Scientist: The target is PhnA protein, from an unclassified deltaproteobacterium.
Target sequence: MARGLDRHRERLEALSLLGKNLTRRAGAKCELCEGTVGKVAALEIPPLPEEPEIERCALLCESCHRVVDGGRLSPDDLRFLETSAWSDLPVVQVMSVRLLRRLAEDSVHWASSLLDSLYLSPEVEEWLKAK
Starting antibody, heavy-chain then light-chain variable domain, each numbered sequentially from its own first residue: VH: EVQLVQSGAEVKKPGASVKVSCKASGYTFTSYSMYWVRQAPGQGLEWIGEIFPLVGIANFNEKFKSRATLTVDTSTSTAYLELSSLRSEDTAVYYCARPGPDTYWGQGTLVTVSS VL: DIQMTQSPSSLSASVGDRVTITCKASQNVGNTLAWFQQKPGKAPKGLIRSGSTLQSGVPSRFSGSGSGTDFTLTISSLQPEDFATYYCQQSQYSPYTFGQGTKVEIK

Computed backbone of the complex, before any changes:
């Protein structure tokens, strides 16, 4: 119990140290919608590695964080996926494909069409298979 | 300021083709889809299709798929609709529109198809 | 194709009236429903997206509600500039179909 809290604290500290480098990579923008309005924060994109890795983190605005965490989708607000799904950053493509798949489950046609056009690297495919 | 400026009116004979342009300004052209919509005289609005400018992928209303071509030129921020094998019932005002947080429309292009 | 049926097809109203226009989809379209205003000889103008989100610069007397199959556009106090034809459009299923329009005329 106490040992689990100590490791949790250590992970949060490691994430904080990555935050400066992550903000620099992101240009202080949301890495999903590229928005600059409001606060952005780092989020680890599952599955979580043993130690935090910048390649598996994204800088996200509050609204993108909410949808990535399973929040309700509004298809008209998510048209930026038409751009982010083609990102050369694997973490951005993974988030985009996960969101597109959820939209396609709701029968949103433009999301299904986009998914049919994407080619995914082996790295991204392996990431998407994992939970 | 977002603007969509379309090419001028066209008069065509049945069987010909027409190509309508839509030049965009005031936003990042490759970040938003472009719709094409038409309106026959005295009639409602009909969606023709959309194009994703970043990769040039188009989705069509099946009614038009065999006759319509949607393209973009990202260097000039211009979208194009080409409609072939024109019929008199293709007489309409053709609009481009950019969906997004706010939707913007071009001024329309009248295409008249008559013998 | 998803059929979008507007009611009424036309109506006459006076300045200051509350106007309600309905749009019914033949299938569930979630909240992917937009409303447009069109005046004679002009391009359509966006009013509402996502069922209820007002577009920039649209007066607050316009409001949208509904989800799924039943949607409503309301003008709380009709102004002289609001006499126009109104269209709904769904963008859940291709083709992204419009309603047949509702003409709002001066009484």
């Amino acid at each position: 119990m106490a040992r689990g809290l100590d490791r949790h604290r250590e992970r949060l500290e490691a994430l904080s140290l990555l935050g400066k480098n992550l903000t620099r990579r992101a240009g202080a923008k949301c890495e999903l919608c590229e928005g600059t309005v409001g606060k952005v924060a780092a989020l680890e994109i599952p599955p979580l590695p043993e130690e935090p890795e910048i390649e598996r983190c994204a800088l996200l605005c509050e609204s993108c964080h909410r949808v990535v965490d399973g929040g309700r989708l509004s298809p008209d607000d998510l048209r930026f996926l038409e751009t982010s799904a083609w990102s050369d950053l694997p973490v951005v493509q993974v988030m985009s494909v996960r969101l597109l798949r959820r939209l396609a489950e709701d029968s949103v046609h433009w999301a299904s069409s986009l998914l049919d056009s994407l080619y995914l690297s082996p790295e991204v495919e392996e990431w998407l298979k994992a939970k | 300021e977002v603007q969509l400026v379309q090419s001028g009116a066209e008069v065509k004979k049945p069987g010909a083709s027409v190509k309508v342009s839509c030049k965009a300004s005031g936003y990042t052209f490759t970040s938003y889809s472009m719709y094409w919509v038409r309106q026959a005289p005295g009639q409602g609005l009909e969606w023709i299709g959309e194009i994703f400018p970043l990769v040039g992928i188009a989705n069509f209303n099946e009614k038009f798929k065999s006759r319509a071509t949607l393209t973009v030129d990202t260097s000039t921020s211009t979208a194009y609709l080409e409609l072939s094998s024109l019929r008199s019932e293709d007489t309409a005002v053709y609009y481009c529109a950019r969906p997004g947080p706010d939707t913007y429309w071009g001024q329309g292009t009248l295409v008249t198809v008559s013998s | 194709d998803i059929q979008m049926t507007q009611s009424p097809s036309s109506l006459s109203a006076s300045v200051g009236d509350r106007v309600t226009i309905t749009c019914k989809a033949s299938q569930n379209v979630g909240n992917t429903l937009a409303w447009f205003q069109q005046k004679p000889g002009k391009a359509p103008k966006g009013l509402i997206r996502s069922g209820s989100t007002l577009q920039s610069g649209v007066p607050s007397r316009f409001s949208g509600s509904g989800s799924g199959t039943d949607f409503t556009l309301t003008i709380s106090s009709l102004q002289p500039e609001d006499f126009a034809t109104y269209y709904c459009q769904q963008s859940q299923y291709s083709p992204y179909t419009f309603g047949q329009g509702t003409k709002v005329e001066i009484k």
Every effect on binding discussed here is a computed call, resting on how a structure prediction model judged the interface; the structures are predicted too, and nothing has been measured. The first candidate carries light-chain Ser91Tyr, in CDR-L3. Does that replacement favour or disfavour binding?

Colleague: It is predicted to disfavour binding, so the starting design remains the current lead. There, light-chain Ser91 hydrogen-bonds to the target's Asp76. The model doesn't place Tyr91 reliably, so its new contacts can't be read. Tyrosine also carries a hydroxyl, so my inference is that its much greater size is the problem where a small serine sat.

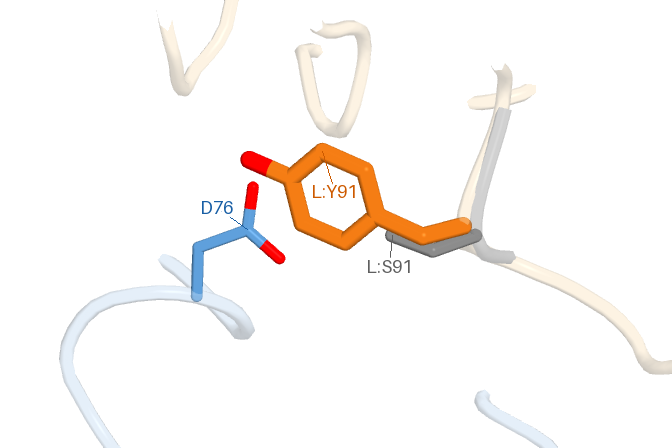
Light-chain Ser91Tyr near target Asp76, with the old side chain in gray, the new one in orange and the target in blue, the variant laid onto the earlier design's pose. Dashes in these pictures mark polar contacts in a single prediction; the text counts only contacts that most of the models share.

Scientist: Next, two replacements together: heavy-chain Val55Ser in CDR-H2 and light-chain Tyr93Asn in CDR-L3. Would you call the result a stronger or weaker binder?

Colleague: Weaker, by prediction, and the current lead stays. Heavy-chain Val55 rests against the target's Trp86, while light-chain Tyr93 lies against the target's Ser107. Both newcomers are smaller and more polar, which probably gives up packing surface. The variant's pose is too uncertain to show what replaces those contacts, and the pair can't be split into separate effects.

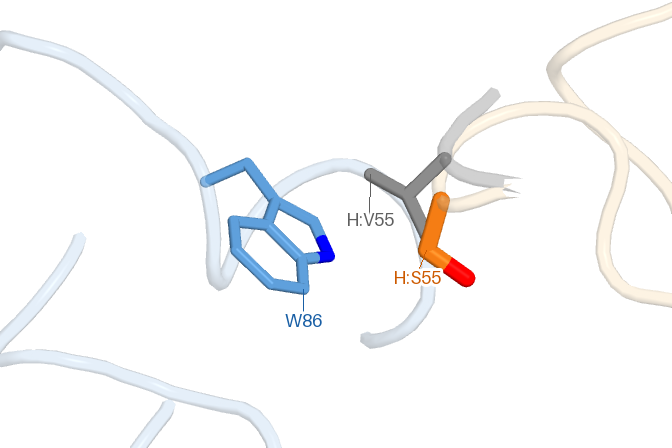
Heavy-chain Val55Ser beside target Trp86, the variant laid onto the earlier design's pose.

Scientist: Now heavy-chain Val55Thr with light-chain Gln92Arg, the latter in CDR-L3. Will the target be bound less tightly?

Colleague: Yes, less tightly, according to the model; neither replacement is kept. Light-chain Gln92 does several jobs in the current lead: its side chain hydrogen-bonds to the backbone of target Asp106 and touches target Val108, and its backbone pairs with that of target His109. Arginine is longer and charged, so it may not fill the same role. Threonine is close to valine in size but more polar, perhaps a poorer partner for Trp86. With no trustworthy pose, the blame can't be divided.

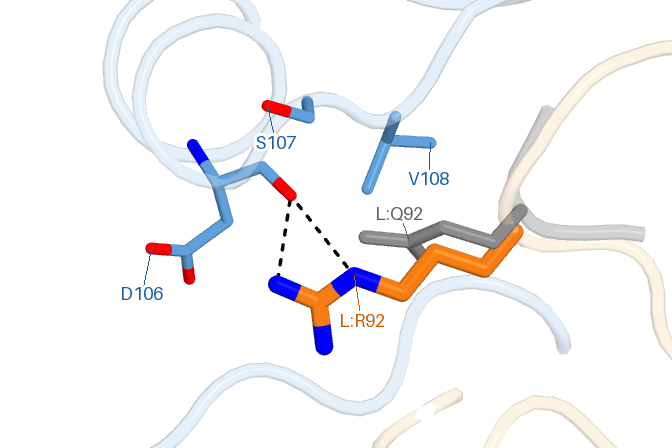
Light-chain Gln92Arg near target Asp106, Ser107 and Val108.

Scientist: The following candidate pairs heavy-chain Phe52Arg, in CDR-H2, with light-chain Tyr93Asn. Is it worse at binding than the current lead?

Colleague: Yes, it is predicted to be worse, and the current lead is unchanged. Heavy-chain Phe52 packs against the target's Glu82, and light-chain Tyr93 against Ser107. An arginine could in principle attract Glu82, but the model settles on no dependable placement for it. Swapping a non-polar ring for a charged chain is a plausible cost, though Tyr93Asn may contribute as well.

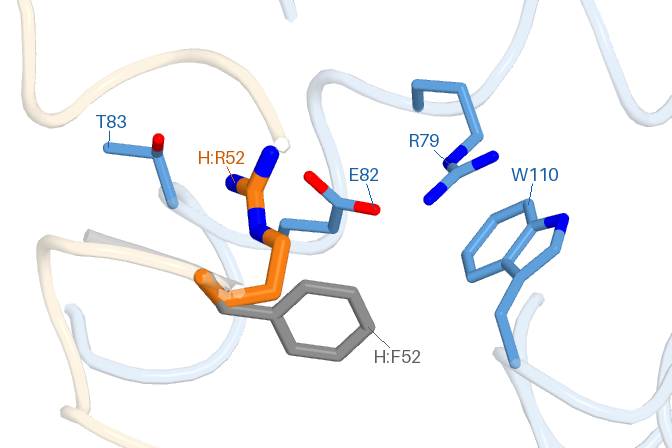
Heavy-chain Phe52Arg near target Arg79, Glu82, Thr83 and Trp110, the variant laid onto the earlier design's pose.

Scientist: What about heavy-chain Phe52His together with light-chain Ser50Asn, in CDR-L2? Does the pair favour or disfavour binding?

Colleague: The prediction is that it disfavours binding, so both positions revert. Histidine keeps a ring at heavy-chain position 52 but makes it smaller and more polar than the phenylalanine that lay on Glu82. On the light chain, Ser50 hydrogen-bonds to target Asp76. Asparagine could also hydrogen-bond, yet its contacts here are unresolved. The loss of non-polar character at position 52 is one possible reason, no more than that.

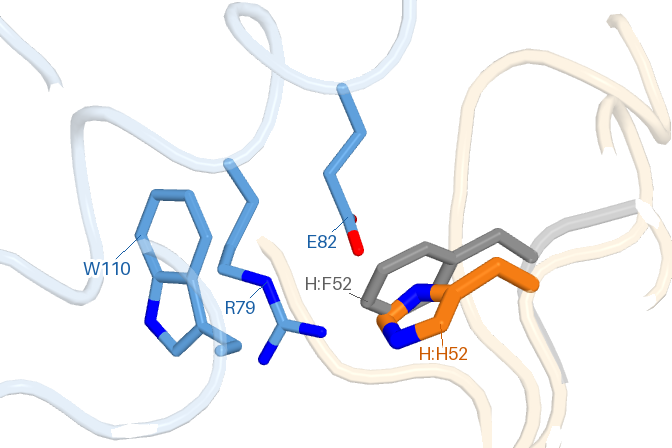
Heavy-chain Phe52His near target Arg79, Glu82 and Trp110.

Scientist: Then heavy-chain Val55Gln and light-chain Ser50Ala. If both were made, would the binder be stronger or weaker?

Colleague: Weaker, as modelled, and the current lead holds. Glutamine puts a longer, polar chain where valine met Trp86. Alanine has no hydroxyl, so its side chain cannot keep Ser50's hydrogen bond to Asp76. Either change could hurt; the uncertain pose doesn't say which matters more.

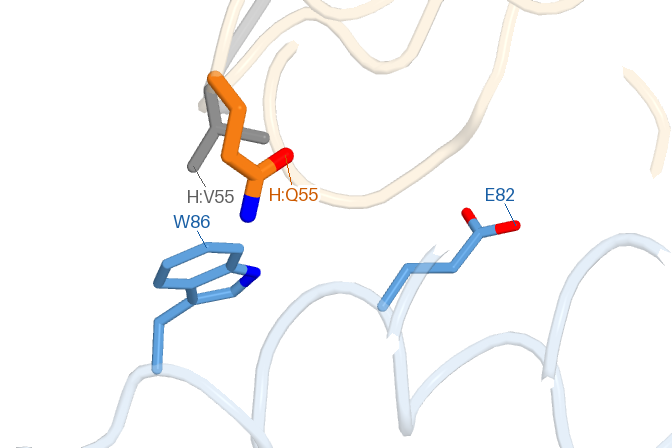
Heavy-chain Val55Gln near target Glu82 and Trp86, the variant laid onto the earlier design's pose.

Scientist: A single replacement now: heavy-chain Tyr32Leu, in CDR-H1. Will the target be bound less tightly?

Colleague: No, more tightly, by prediction. Tyr32Leu is carried forward in the new current lead. The tyrosine only grazed target Glu82, whereas Leu32 packs against target Arg79. Other contacts appear too: the backbone of heavy-chain Ser31 hydrogen-bonds to Thr83, light-chain Ser50 adds a hydrogen bond to Ser74, and light-chain Gln92 now touches Ser107. A compact, non-polar side chain seems to suit this spot better, perhaps by letting its surroundings settle.

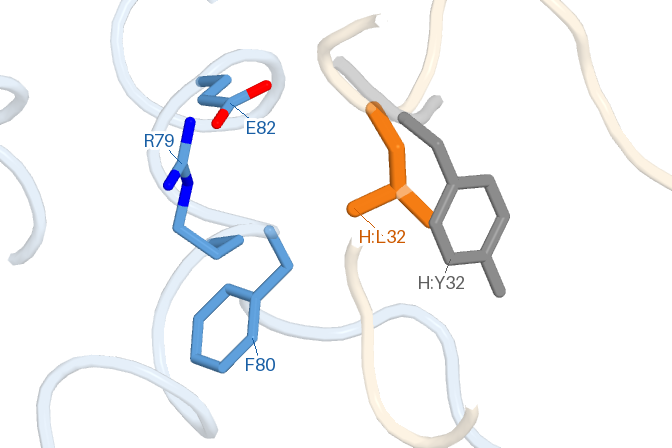
Heavy-chain Tyr32Leu near target Arg79, Phe80 and Glu82.

Scientist: On that background, take light-chain Tyr93Ala and Ser94Arg, neighbours in CDR-L3. Is this candidate worse at binding than the current lead?

Colleague: Yes, worse, the model suggests, so neither is kept. Arg94 does gain a salt bridge with target Glu82, and Ala93 touches His109, where Ser94 used to pack. But the whole pose shifts. Heavy-chain Ser33 loses its hydrogen bonds to Arg79 and Glu82, and heavy-chain Leu32 leaves Arg79 for Phe80. One new charge pair apparently doesn't repay that disruption.

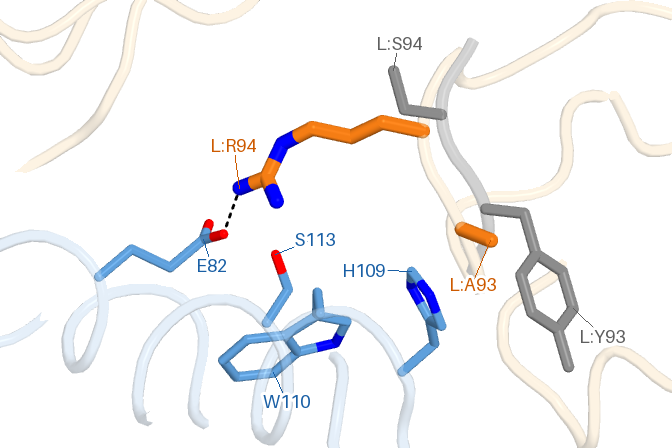
Light-chain Tyr93Ala and Ser94Arg near target Glu82, His109, Trp110 and Ser113, the old binder laid onto the new pose.

Scientist: Next, heavy-chain Asp102Glu in CDR-H3 with light-chain Ser94Asn. Do these favour or disfavour binding?

Colleague: They are predicted to favour binding, and both join the current lead. The contacts explain little. Asn94 packs on target His109 just as Ser94 did, and heavy-chain position 102 has no steady target contact before or after. Asparagine's larger polar side chain may serve the histidine somewhat better, but the credit can't be assigned to either replacement.

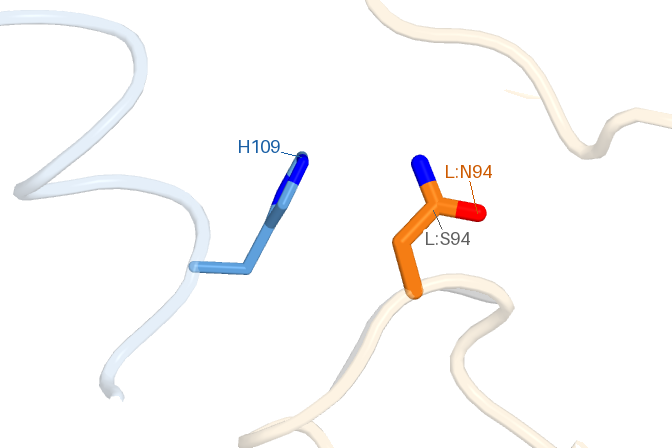
Light-chain Ser94Asn beside target His109.

Scientist: Now heavy-chain Ser31Thr, in CDR-H1, plus heavy-chain Phe52Tyr. Stronger or weaker?

Colleague: Weaker, on the model's reckoning; both are dropped. Thr31 keeps the backbone hydrogen bond to target Thr83. In the current lead, Phe52 packs on Glu82, Trp110 and Leu114. Tyr52 retains Glu82 and Leu114 and hydrogen-bonds to the backbone of Trp110, but no longer packs on that residue. Perhaps the added hydroxyl is unwelcome in a largely non-polar setting, though Ser31Thr can't be excluded as a cause.

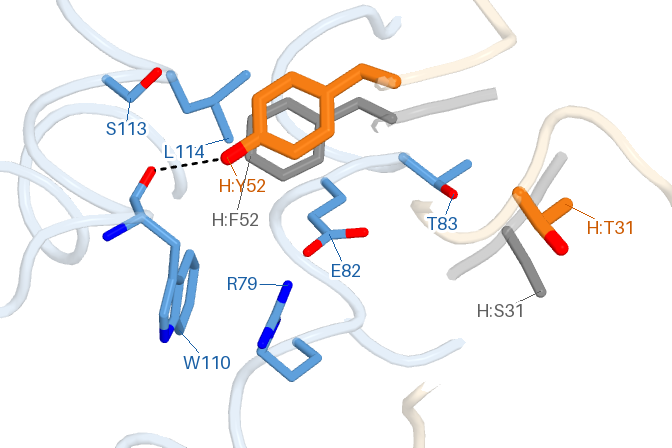
Heavy-chain Phe52Tyr and Ser31Thr near target Arg79, Glu82, Thr83, Trp110, Ser113 and Leu114.

Scientist: Consider light-chain Arg49Ala, a framework position beside CDR-L2, along with light-chain Ser91Leu. Will binding be less tight?

Colleague: Yes, less tight in the prediction, and the current lead stands. Arg49 forms a salt bridge with target Asp77; Ala49 has no charge and makes no steady contact. Position 91 brushes Asp76 and Trp110 with either side chain. The lost salt bridge is the clearest visible change and a likely contributor, although the leucine came with it.

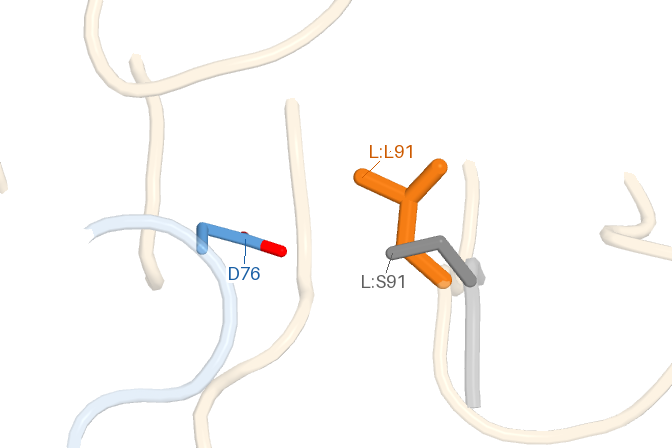
Light-chain Ser91Leu near target Asp76.

Scientist: The next candidate has heavy-chain Ser33Asn, in CDR-H1, and heavy-chain Gly100Lys, in CDR-H3. Is it worse at binding than the current lead?

Colleague: Yes, far worse, as predicted, so neither goes forward. Ser33 is busy: it hydrogen-bonds to target Arg79 and Glu82, and its backbone bonds to Glu82 as well. Gly100 merely skirts Asp76. Lysine's positive charge might look attractive near that aspartate, but the model offers no reliable pose. Both newcomers are bulkier, so crowding is a reasonable guess; which one does the damage is unknown.

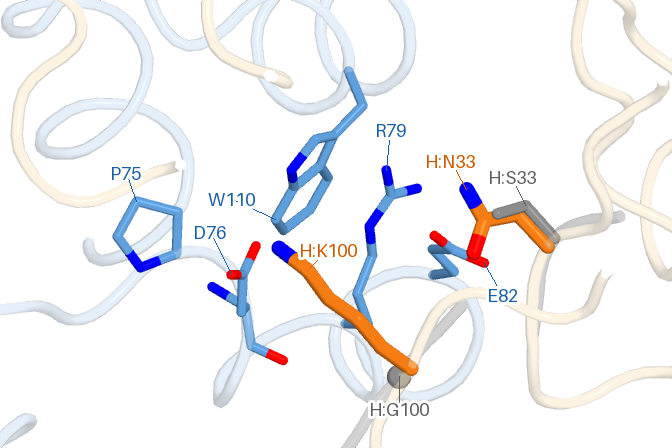
Heavy-chain Ser33Asn and Gly100Lys near target Pro75, Asp76, Arg79, Glu82 and Trp110, the variant laid onto the earlier design's pose.

Scientist: Heavy-chain Val55Ser returns, this time alone. Does it favour or disfavour binding?

Colleague: It disfavours binding strongly, by prediction, and Val55 stays in the current lead. Ser55 still touches target Trp86, but heavy-chain Phe52 loses its packing on Trp110. Serine offers less non-polar surface than valine, which probably weakens the fit to Trp86. Here the effect belongs to this one replacement.

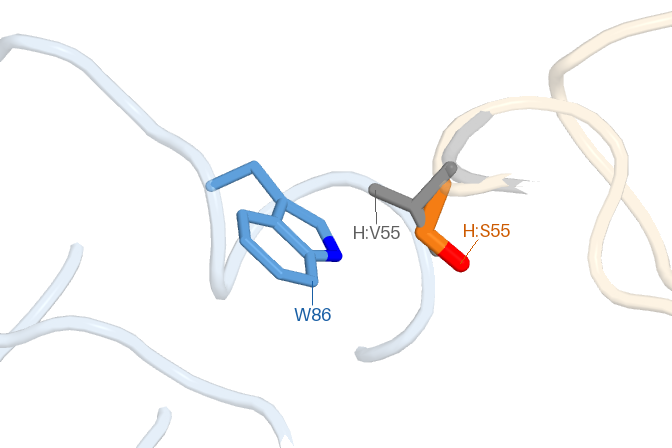
Heavy-chain Val55Ser beside target Trp86.

Scientist: And light-chain Ser50Asn, also alone: a stronger or weaker binder?

Colleague: Weaker, the prediction says, so Ser50 is retained. Asn50 remains well connected: it keeps the backbone hydrogen bond to target Asp76, bonds to that residue's backbone, packs on it and reaches Asp77. What disappears is the hydrogen bond to Ser74. The larger side chain may fit less neatly, but the contacts alone don't settle why it falls behind.

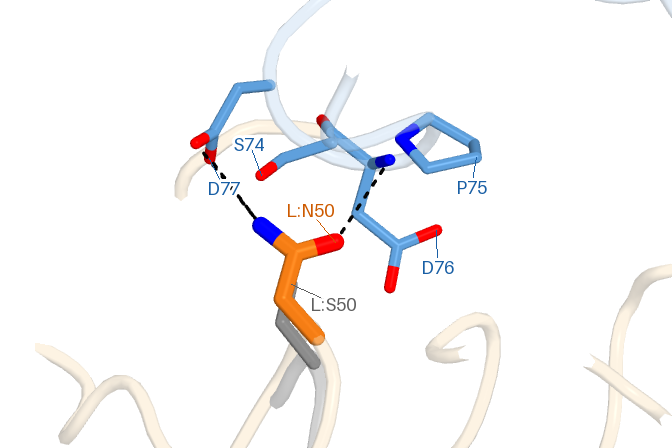
Light-chain Ser50Asn near target Ser74, Pro75, Asp76 and Asp77.

Scientist: Then heavy-chain Pro53Thr in CDR-H2 with heavy-chain Pro101Ile in CDR-H3. Will the target be bound less tightly?

Colleague: No, more tightly, in the model's view, and both enter the current lead. Thr53, like Pro53, has no steady target contact. Ile101 lightly touches Asp77 as well as Asp76, which Pro101 already grazed. Elsewhere, heavy-chain Phe52 gains packing on Ser113, while light-chain Gln92 loses Val108. Those small shifts don't fully explain the gain, and the two replacements can't be separated.

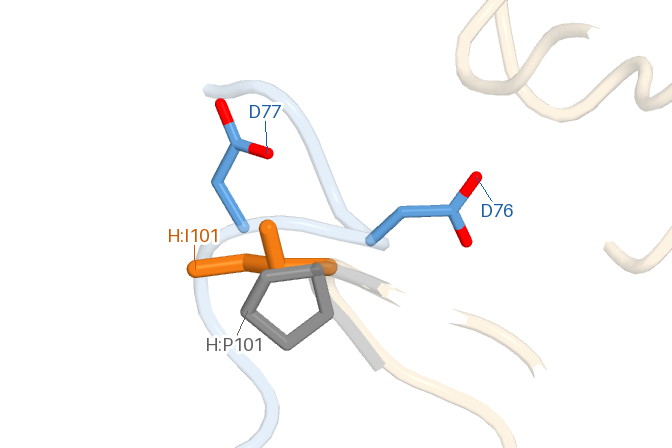
Heavy-chain Pro101Ile near target Asp76 and Asp77.

Scientist: That was the last candidate. Which design is best overall?

Colleague: The current lead, predicted to bind far better than the starting antibody. It carries heavy-chain Tyr32Leu, Pro53Thr, Pro101Ile and Asp102Glu, and light-chain Ser94Asn.
Final sequence: VH: EVQLVQSGAEVKKPGASVKVSCKASGYTFTSLSMYWVRQAPGQGLEWIGEIFTLVGIANFNEKFKSRATLTVDTSTSTAYLELSSLRSEDTAVYYCARPGIETYWGQGTLVTVSS VL: DIQMTQSPSSLSASVGDRVTITCKASQNVGNTLAWFQQKPGKAPKGLIRSGSTLQSGVPSRFSGSGSGTDFTLTISSLQPEDFATYYCQQSQYNPYTFGQGTKVEIK

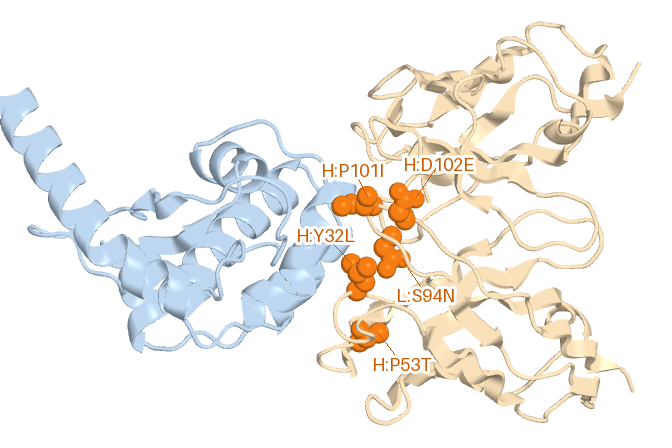
The whole final complex, with the target in pale blue, the binder in pale orange and the side chains that differ from the start as orange spheres.

Scientist: So what does this target want from a binder?

Colleague: The predictions favour a non-polar heavy-chain patch. Val55 should stay aliphatic against target Trp86: serine alone is strongly unfavourable, and threonine and glutamine also fall short in combinations. Phe52, packed among Glu82, Trp110, Ser113 and Leu114, looks best left alone; arginine, histidine and tyrosine all accompany losses, though never as sole replacements. At position 32, leucine beats tyrosine by itself.

Around that patch, polar contacts need the right size. Heavy-chain Ser33 bonds to Arg79 and Glu82, and heavy-chain Glu50 forms a salt bridge with Arg79, so both are worth keeping. On the light chain, Ser50 suits the Ser74 and Asp76 area better than asparagine does. Small Ser91 is preferable to tyrosine, and probably to leucine. Arg49 is a sensible match for Asp77, and Gln92 for the stretch from Asp106 to His109, but the evidence for those two comes from paired replacements.

Beside His109, asparagine at light-chain position 94 belongs to a favourable pair, while arginine there comes with a shifted pose. Tyr93 is safer kept, with the same caution about pairs. Above all, avoid polar swaps in the heavy-chain patch, and don't count on a new charge or hydrogen bond to make up for a disturbed fit.